# A minibinder for the helical face of RsbW

A leucine lies at the heart of this site on the bacterial serine-protein kinase RsbW, in a hydrophobic patch bordered by charged side chains. An 88-residue minibinder meets it with helices 1 and 4. All structures and outcomes here are computed, so they are plausible estimates rather than measurements.

Target: MKISFQVDSDLKSLDTVLNYFEQLEPAGIPKKDWLQCQLALAEGFTNAVRHAHRHLPPEIPIEIEIEITRSQMEIRIWDRGSVFDLEDFIEKNAHRDHIFSGHGQGLPILQKIADQLSYTHTEDQRNCLLIIKQFSRHESDRAPRFS

Starting binder: SREDRRRFLREIIRILRELDRAEEAARARGLPPSDVVVPASSLLPEFDSLVDRYGDHDDEEVRLLADFAKDEMERRVAEAERAERARR

Co-folded model of the target and the binder:
């Protein structure tokens, strides 16, 4: 299942983004994984609005793609922030314990949720934040007991 | 419950935004990145209040999100404490 949509770059659009996410219905998705993906989406969207588009008008949209398979959720959040802001963001986080592409202070939650996380500039003058979460049901993984 | 879950998500994002602003202000003063993470621990009382309100919630989905948020903040504090020890 895959959906694509765009919203204005405005924090008021968060409810609309969450409405789209909830239309996917968590059939067969572990509740814990689904809730963590919802939080990841909300955080990624907020980062796009507050950081990537901080100097852009709100009508320049944030574009979102969500794909669900039996074993994972894949979230792409596209923004039009400058490549300089992206590179500066990555460099400022280079000396932190991160596994994938860098991010802002609000993105440590994404590092905790995502099995794969990247934030890259693409040739169409967009940046793509990619969040992949594997569903724990298939691997018999257990949630942290002290989390 | 859906409404409570969204309210909690917004509160977490608001706190993370305040952390971002604290970090930006510290950078403007020329502080090293390790000194920026220490101010995150000054937001623990506000974060603990939020987790207490939602950690005992009747809705399991809200409790699961609260547990996850608590674990993330504890991770940030531990990282800040390691960074302080490394500087000494």
């Amino acid at each position: 299942m895959k959906i694509s949509f765009q919203v204005d770059s405005d924090l008021k659009s968060l409810d609309t983004v969450l409405n789209y996410f909830e239309q996917l219905e968590p059939a067969g998705i572990p509740k814990k994984d689904w809730l963590q993906c919802q939080l990841a989406l909300a955080e990624g969207f907020t980062n796009a609005v507050r950081h990537a588009h901080r100097h852009l008008p709100p009508e320049i949209p944030i574009e979102i793609e969500i794909e669900i398979t039996r074993s994972q959720m894949e979230i792409r959040i596209w923004d039009r922030g400058s490549v300089f802001d992206l590179e500066d963001f990555i460099e400022k986080n280079a000396h932190r314990d991160h596994i994938f592409s860098g991010h802002g202070q609000g993105l440590p939650i994404l590092q905790k949720i995502a099995d794969q996380l990247s934030y890259t500039h693409t040739e169409d003058q967009r940046n793509c934040l990619l969040i992949i979460k594997q569903f724990s049901r298939h691997e018999s993984d257990r949630a942290p007991r002290f989390s | 419950s859906r409404e409570d879950r969204r309210r909690f998500l917004r509160e977490i994002i608001r706190i993370l935004r305040e952390l971002d602003r604290a970090e930006e202000a510290a950078r403007a003063r020329g502080l090293p990145p390790s000194d920026v993470v220490v101010p995150a621990s000054s937001l623990l009382p506000e974060f603990d209040s939020l987790v207490d309100r939602y950690g005992d919630h009747d809705d399991e989905e809200v409790r699961l999100l609260a547990d996850f948020a608590k674990d993330e903040m504890e991770r940030r504090v531990a990282e800040a404490e390691r960074a302080e020890r490394a500087r000494r």

Each mutant is compared with the parent sequence, meaning the best design so far. Substitutions are always in the binder.

## The charged borders

Q: Arg5 (helix 1) pairs with target Glu22 and hydrogen-bonds to Gln38; Glu61 (helix 4) touches target Lys31 and Leu35. Would Arg5 to Lys plus Glu61 to Asp help or hurt?

A: Help, by prediction, and both carry forward. The pose shifts, Lys5 keeps only the Gln38 bond, and Asp61 forms a salt bridge with Lys31. Shorter side chains may fit better, but this mutant cannot apportion credit.

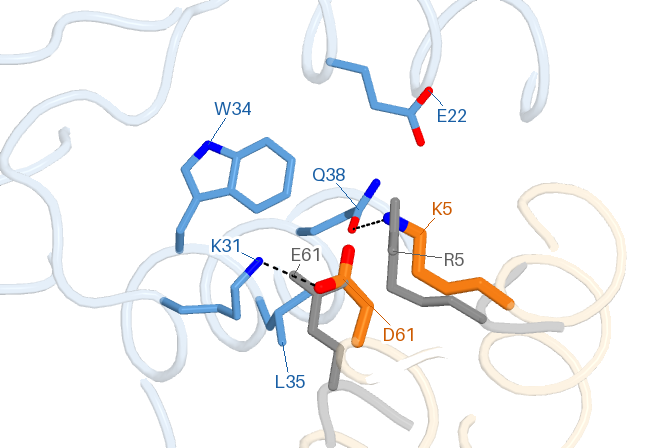
Arg5 to Lys and Glu61 to Asp, old side chains gray and new orange, with target Glu22, Lys31, Leu35 and Gln38 in blue. These views use one predicted model apiece and draw its polar contacts as dashes; some don't hold up in repeat predictions, and the text doesn't count them.

## Along helix 4

Q: Glu72 rests against target Lys112. What is the impact of Glu72 to His?

A: Predicted binding strength increases, and His72 is kept. It reaches target Pro108 and Ile109 as well as Lys112, suggesting that a ring suits this largely nonpolar patch better than a carboxylate.

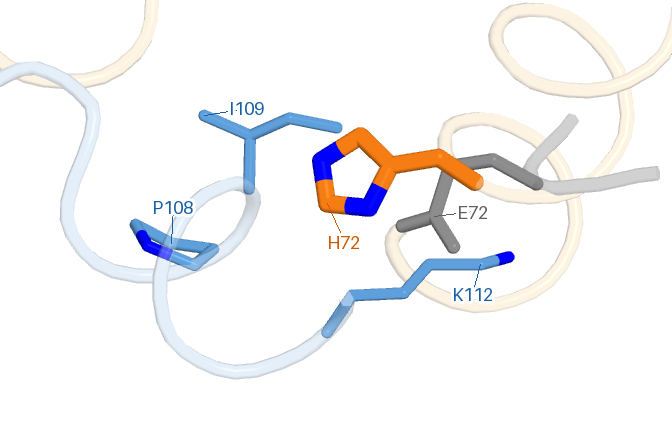
Glu72 to His beside target Pro108, Ile109 and Lys112.

Q: Leu64 touches target Lys31, Lys32 and Leu35. Would Leu64 to Phe improve the parent sequence?

A: No, a predicted setback. The ring trades Lys31 for target Gln36, and helix 1 loses hydrogen bonds. The added bulk may disturb how the binder sits.

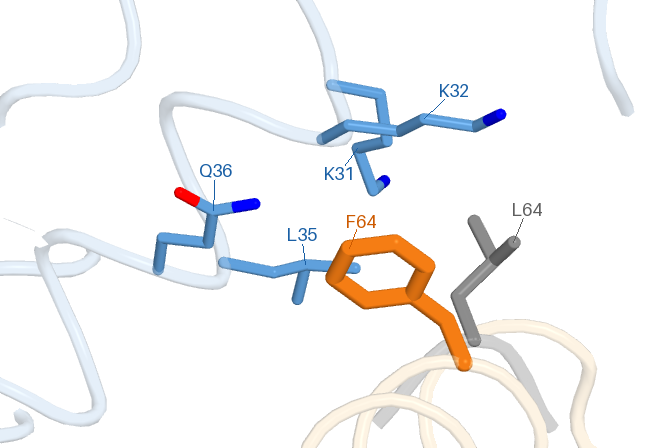
Leu64 to Phe among target Lys31, Lys32, Leu35 and Gln36.

Q: Asp61 pairs with target Lys31 and touches Leu35; Arg76 grazes target Pro108. How would affinity compare after Asp61 to Asn plus Arg76 to Val?

A: Modelled affinity is far lower. Asn61 keeps Leu35 but loses the salt bridge, while Val76 has no lasting contact. The missing negative charge is a plausible cause, though neither substitution is isolated.

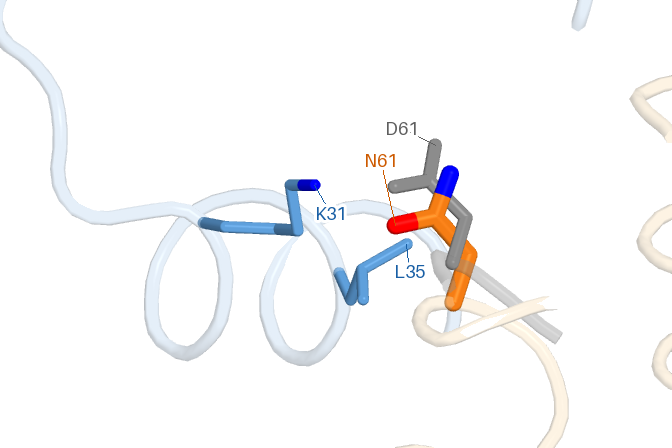
Asp61 to Asn with target Lys31 and Leu35.

## The acidic patch and the hydrophobic centre

Q: In helix 1, Arg6 pairs with target Asp15 and Glu22 and contacts Leu18 and Asn19; Arg21 touches target Gln105 near Arg50. Does Arg6 to Ala plus Arg21 to His affect binding?

A: It seems to: predicted binding weakens greatly. Ala6 only brushes Asp15 and Leu18, and His21 has no steady partner. Losing Arg6's salt bridges and hydrogen bonds could explain it, although His21 may contribute.

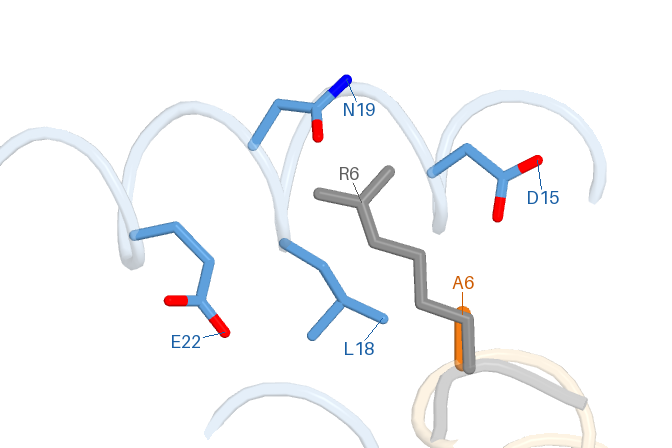
Arg6 to Ala facing target Asp15, Leu18, Asn19 and Glu22.

Q: Phe68, in helix 4, nestles among target Gln36, Leu39, Ile109, Lys112 and Ile113. Would Phe68 to Glu help or hurt?

A: Hurt badly, by prediction. The binder can no longer be placed reliably, probably because a charge is costly to bury in this mostly hydrophobic pocket.

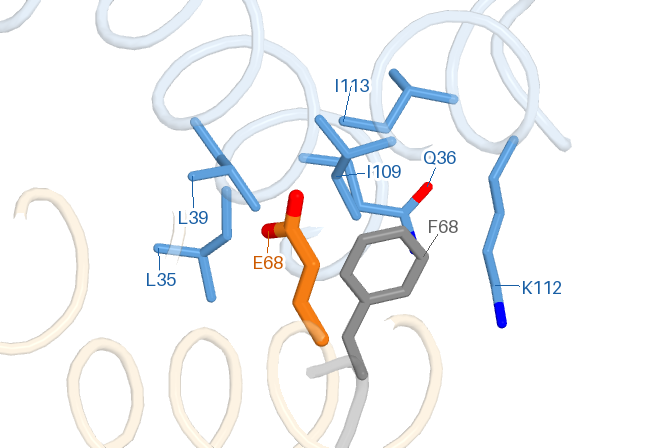
Phe68 to Glu, laid onto the earlier pose, with target Leu39, Ile109, Lys112 and Ile113.

Q: Lys5 hydrogen-bonds to target Gln38. What does the reversion Lys5 to Arg do?

A: Computed binding strength decreases. Arginine keeps Gln38 and regains target Glu22, while binder Asp20 loses target Gly104. Lysine is thus preferred in this background, though the contacts do not clearly explain why.

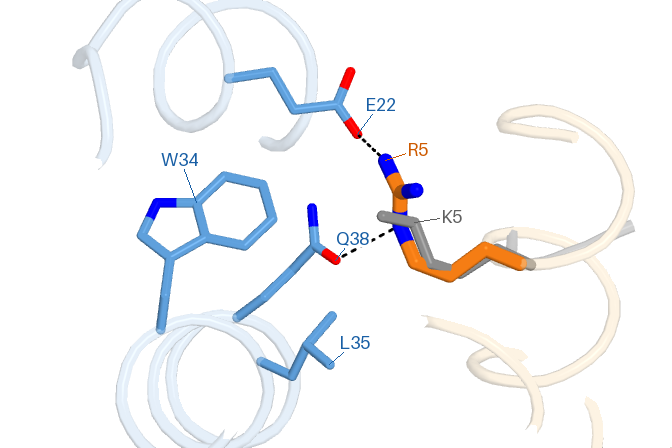
Lys5 to Arg near target Glu22 and Gln38.

Q: Arg27 (helix 1) lies near the like-charged target Arg96; Leu65 (helix 4) leans on target Leu35. Would Arg27 to Gln plus Leu65 to Arg be an improvement?

A: No, a large predicted setback, with no trustworthy binding arrangement. Putting a charge against Leu35 is a likely cause, but the two effects cannot be separated.

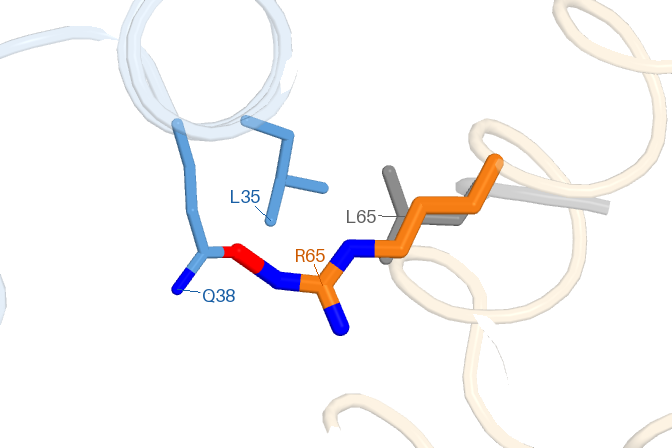
Leu65 to Arg beside target Leu35 and Gln38.

## The basic rim

Q: Asp71, in helix 4, forms a salt bridge with target Lys112. How would a mutant differing only by Asp71 to Glu compare?

A: Expected affinity is roughly unchanged, and the parent sequence stays. Glu71 touches Lys112 without the bridge, suggesting that this ion pair adds little.

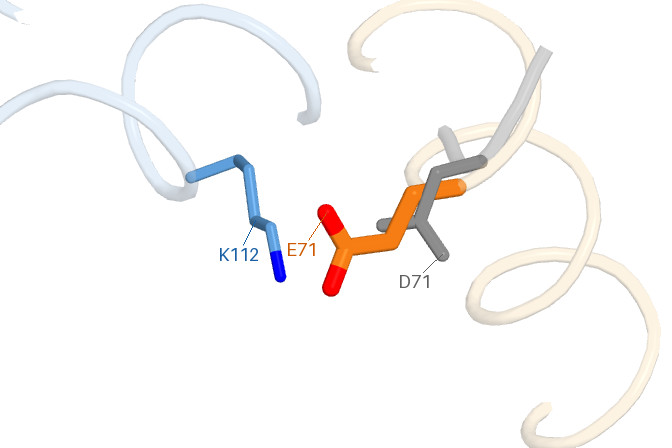
Asp71 to Glu with target Lys112.

Q: Arg21 touches target Gln105 and sits near Arg50. Does Arg21 to Ser affect binding?

A: Not appreciably in the prediction, so Arg21 stays. Serine makes no stable contact, implying that this arginine is dispensable. That points toward Ala6 as the earlier double mutant's problem, without proving it.

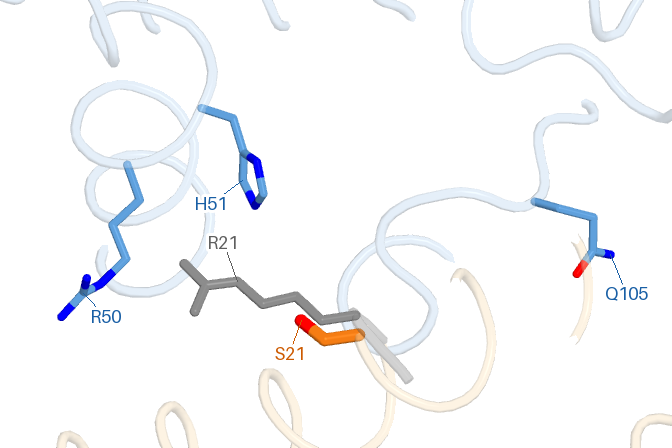
Arg21 to Ser near target Arg50, His51 and Gln105.

## The centre and its neighbouring loop

Q: Leu9, in helix 1, lies against target Gln38 and Leu39. Would Leu9 to Pro help or hurt?

A: Hurt severely, as modelled, leaving the binder's placement uncertain. Proline lacks the backbone hydrogen a helix needs, so it probably distorts helix 1 besides removing leucine's packing.

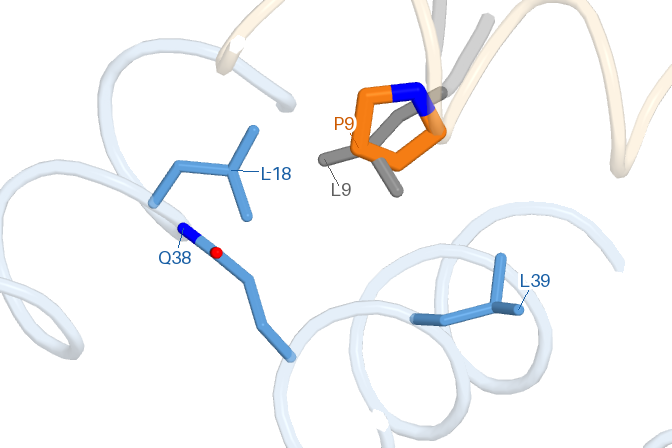
Leu9 to Pro, laid onto the earlier pose, with target Leu18, Gln38 and Leu39.

Q: Glu24, further along helix 1, skims target Lys92 and His103. What is the impact of Glu24 to Pro?

A: Predicted binding strength decreases. Pro24 has no steady contact, the pose shifts, and binder Ile13 loses target Leu39. A disturbed helix may carry a peripheral change into the centre.

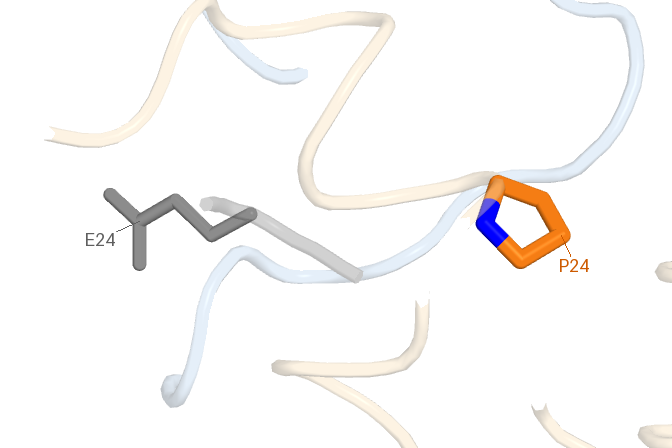
Glu24 to Pro, with the old binder laid onto the new pose.

Q: Arg76, in helix 4, only just reaches target Pro108. Would Arg76 to Trp improve the binder?

A: No, a computed setback. Tryptophan meets target Phe100 and Ser101, but binder Ile13 loses target Leu39 and binder Asp20 loses its hydrogen bond to the target's Gly106 backbone. The new loop contacts may come at helix 1's expense.

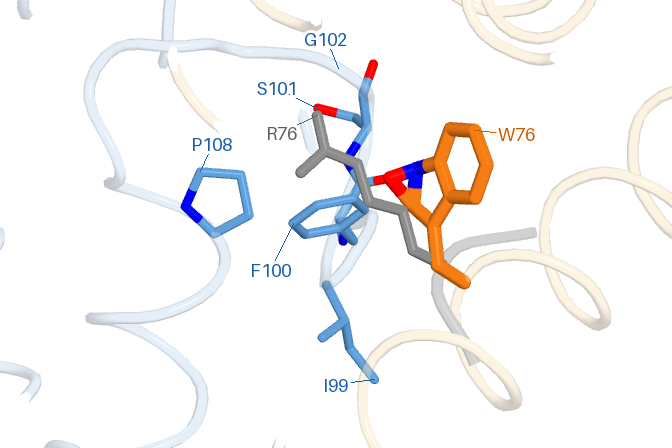
Arg76 to Trp with target Phe100, Ser101 and Pro108.

Q: Leu9 still contacts target Gln38 and Leu39. How would affinity compare after Leu9 to Val?

A: Predicted affinity is far lower. Valine touches target Leu18 instead, and binder Arg2, Lys5 and Arg6 lose hydrogen bonds. Like proline, valine is shorter and less suited to helices than leucine, so reach and helix stability may both matter.

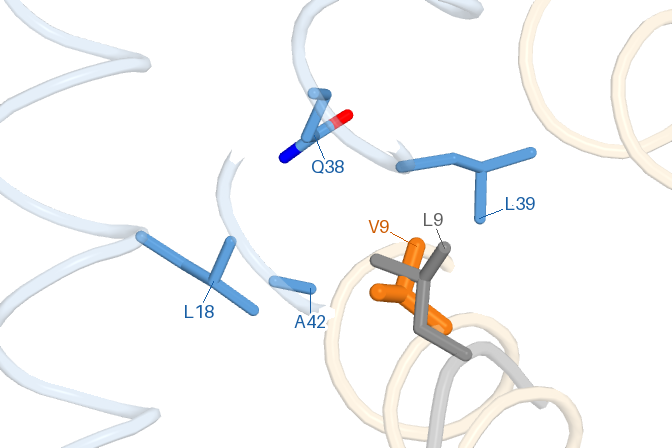
Leu9 to Val among target Leu18, Gln38, Leu39 and Ala42.

## Around target Arg50, and binder helix 2

Q: Arg17, in helix 1, presses against target Arg50 and Gln105. Does Arg17 to Gln affect binding?

A: It seems to: modelled binding improves, and Gln17 is kept. It touches target Thr46 and hydrogen-bonds to Arg50, while binder Arg21 gains a hydrogen bond to target His51. A neutral amide probably turns charge repulsion into attraction.

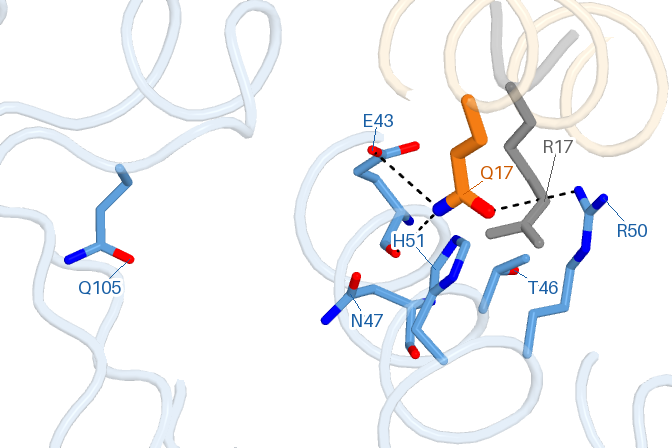
Arg17 to Gln with target Thr46, Arg50, His51 and Gln105.

Q: Gln17 now engages target Thr46 and Arg50. Would Gln17 to Thr help or hurt?

A: Hurt, by prediction. Threonine touches Arg50 without a hydrogen bond, and binder Arg21 loses its bond to target His51. Neutrality alone seems insufficient without glutamine's reach.

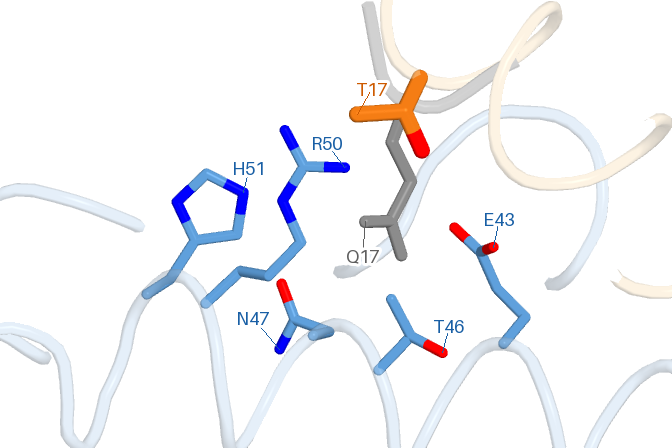
Gln17 to Thr with target Thr46, Arg50 and His51.

Q: Val36, in helix 2, has no regular contact with the target. What does Val36 to Ala do?

A: Computed binding strength is essentially unaffected, so Val36 stays. Alanine also lacks a partner. Binder Arg2, Gln17 and Arg21 lose hydrogen bonds, so the contacts do not fully explain the unchanged outcome.

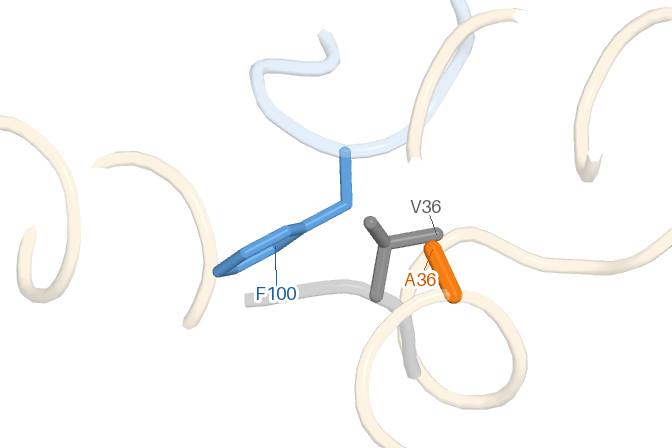
Val36 to Ala with target Phe100.

## The whole interface

The best design combines Arg5 to Lys, Arg17 to Gln, Glu61 to Asp and Glu72 to His. It is predicted to bind far better than the start, with a confidently modelled interface.

Final binder: SREDKRRFLREIIRILQELDRAEEAARARGLPPSDVVVPASSLLPEFDSLVDRYGDHDDEDVRLLADFAKDHMERRVAEAERAERARR

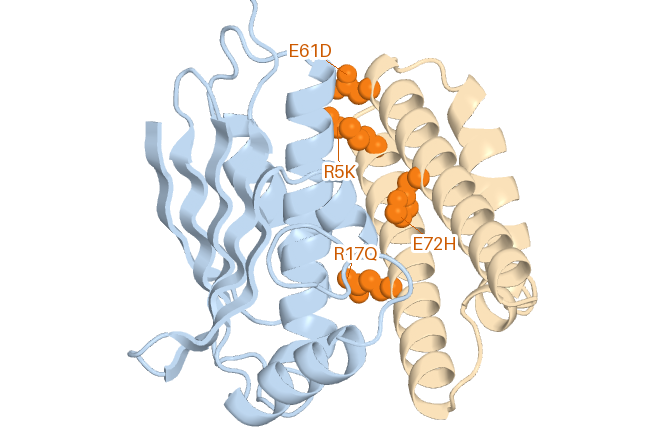
The final complex, target pale blue and binder pale orange, with side chains that differ from the start as orange spheres.

The predictions favor a hydrophobic centre, with binder Leu9 and Phe68 against target Leu39, and binder Leu64 and Leu65 over target Leu35. Binder Ile13 joins this centre but is untested. Around it they favor Lys5 for target Gln38, the His72 ring for target Pro108 and Ile109, and the long, neutral Gln17 for target Arg50. Complementary charges, Arg6 facing target Asp15 and Glu22 and Asp61 facing target Lys31, also look valuable, though that evidence comes from double mutants.

They disfavor charge in the hydrophobic centre, proline in helix 1, a shorter side chain at binder position 9, and bulky aromatics at binder positions 64 and 76.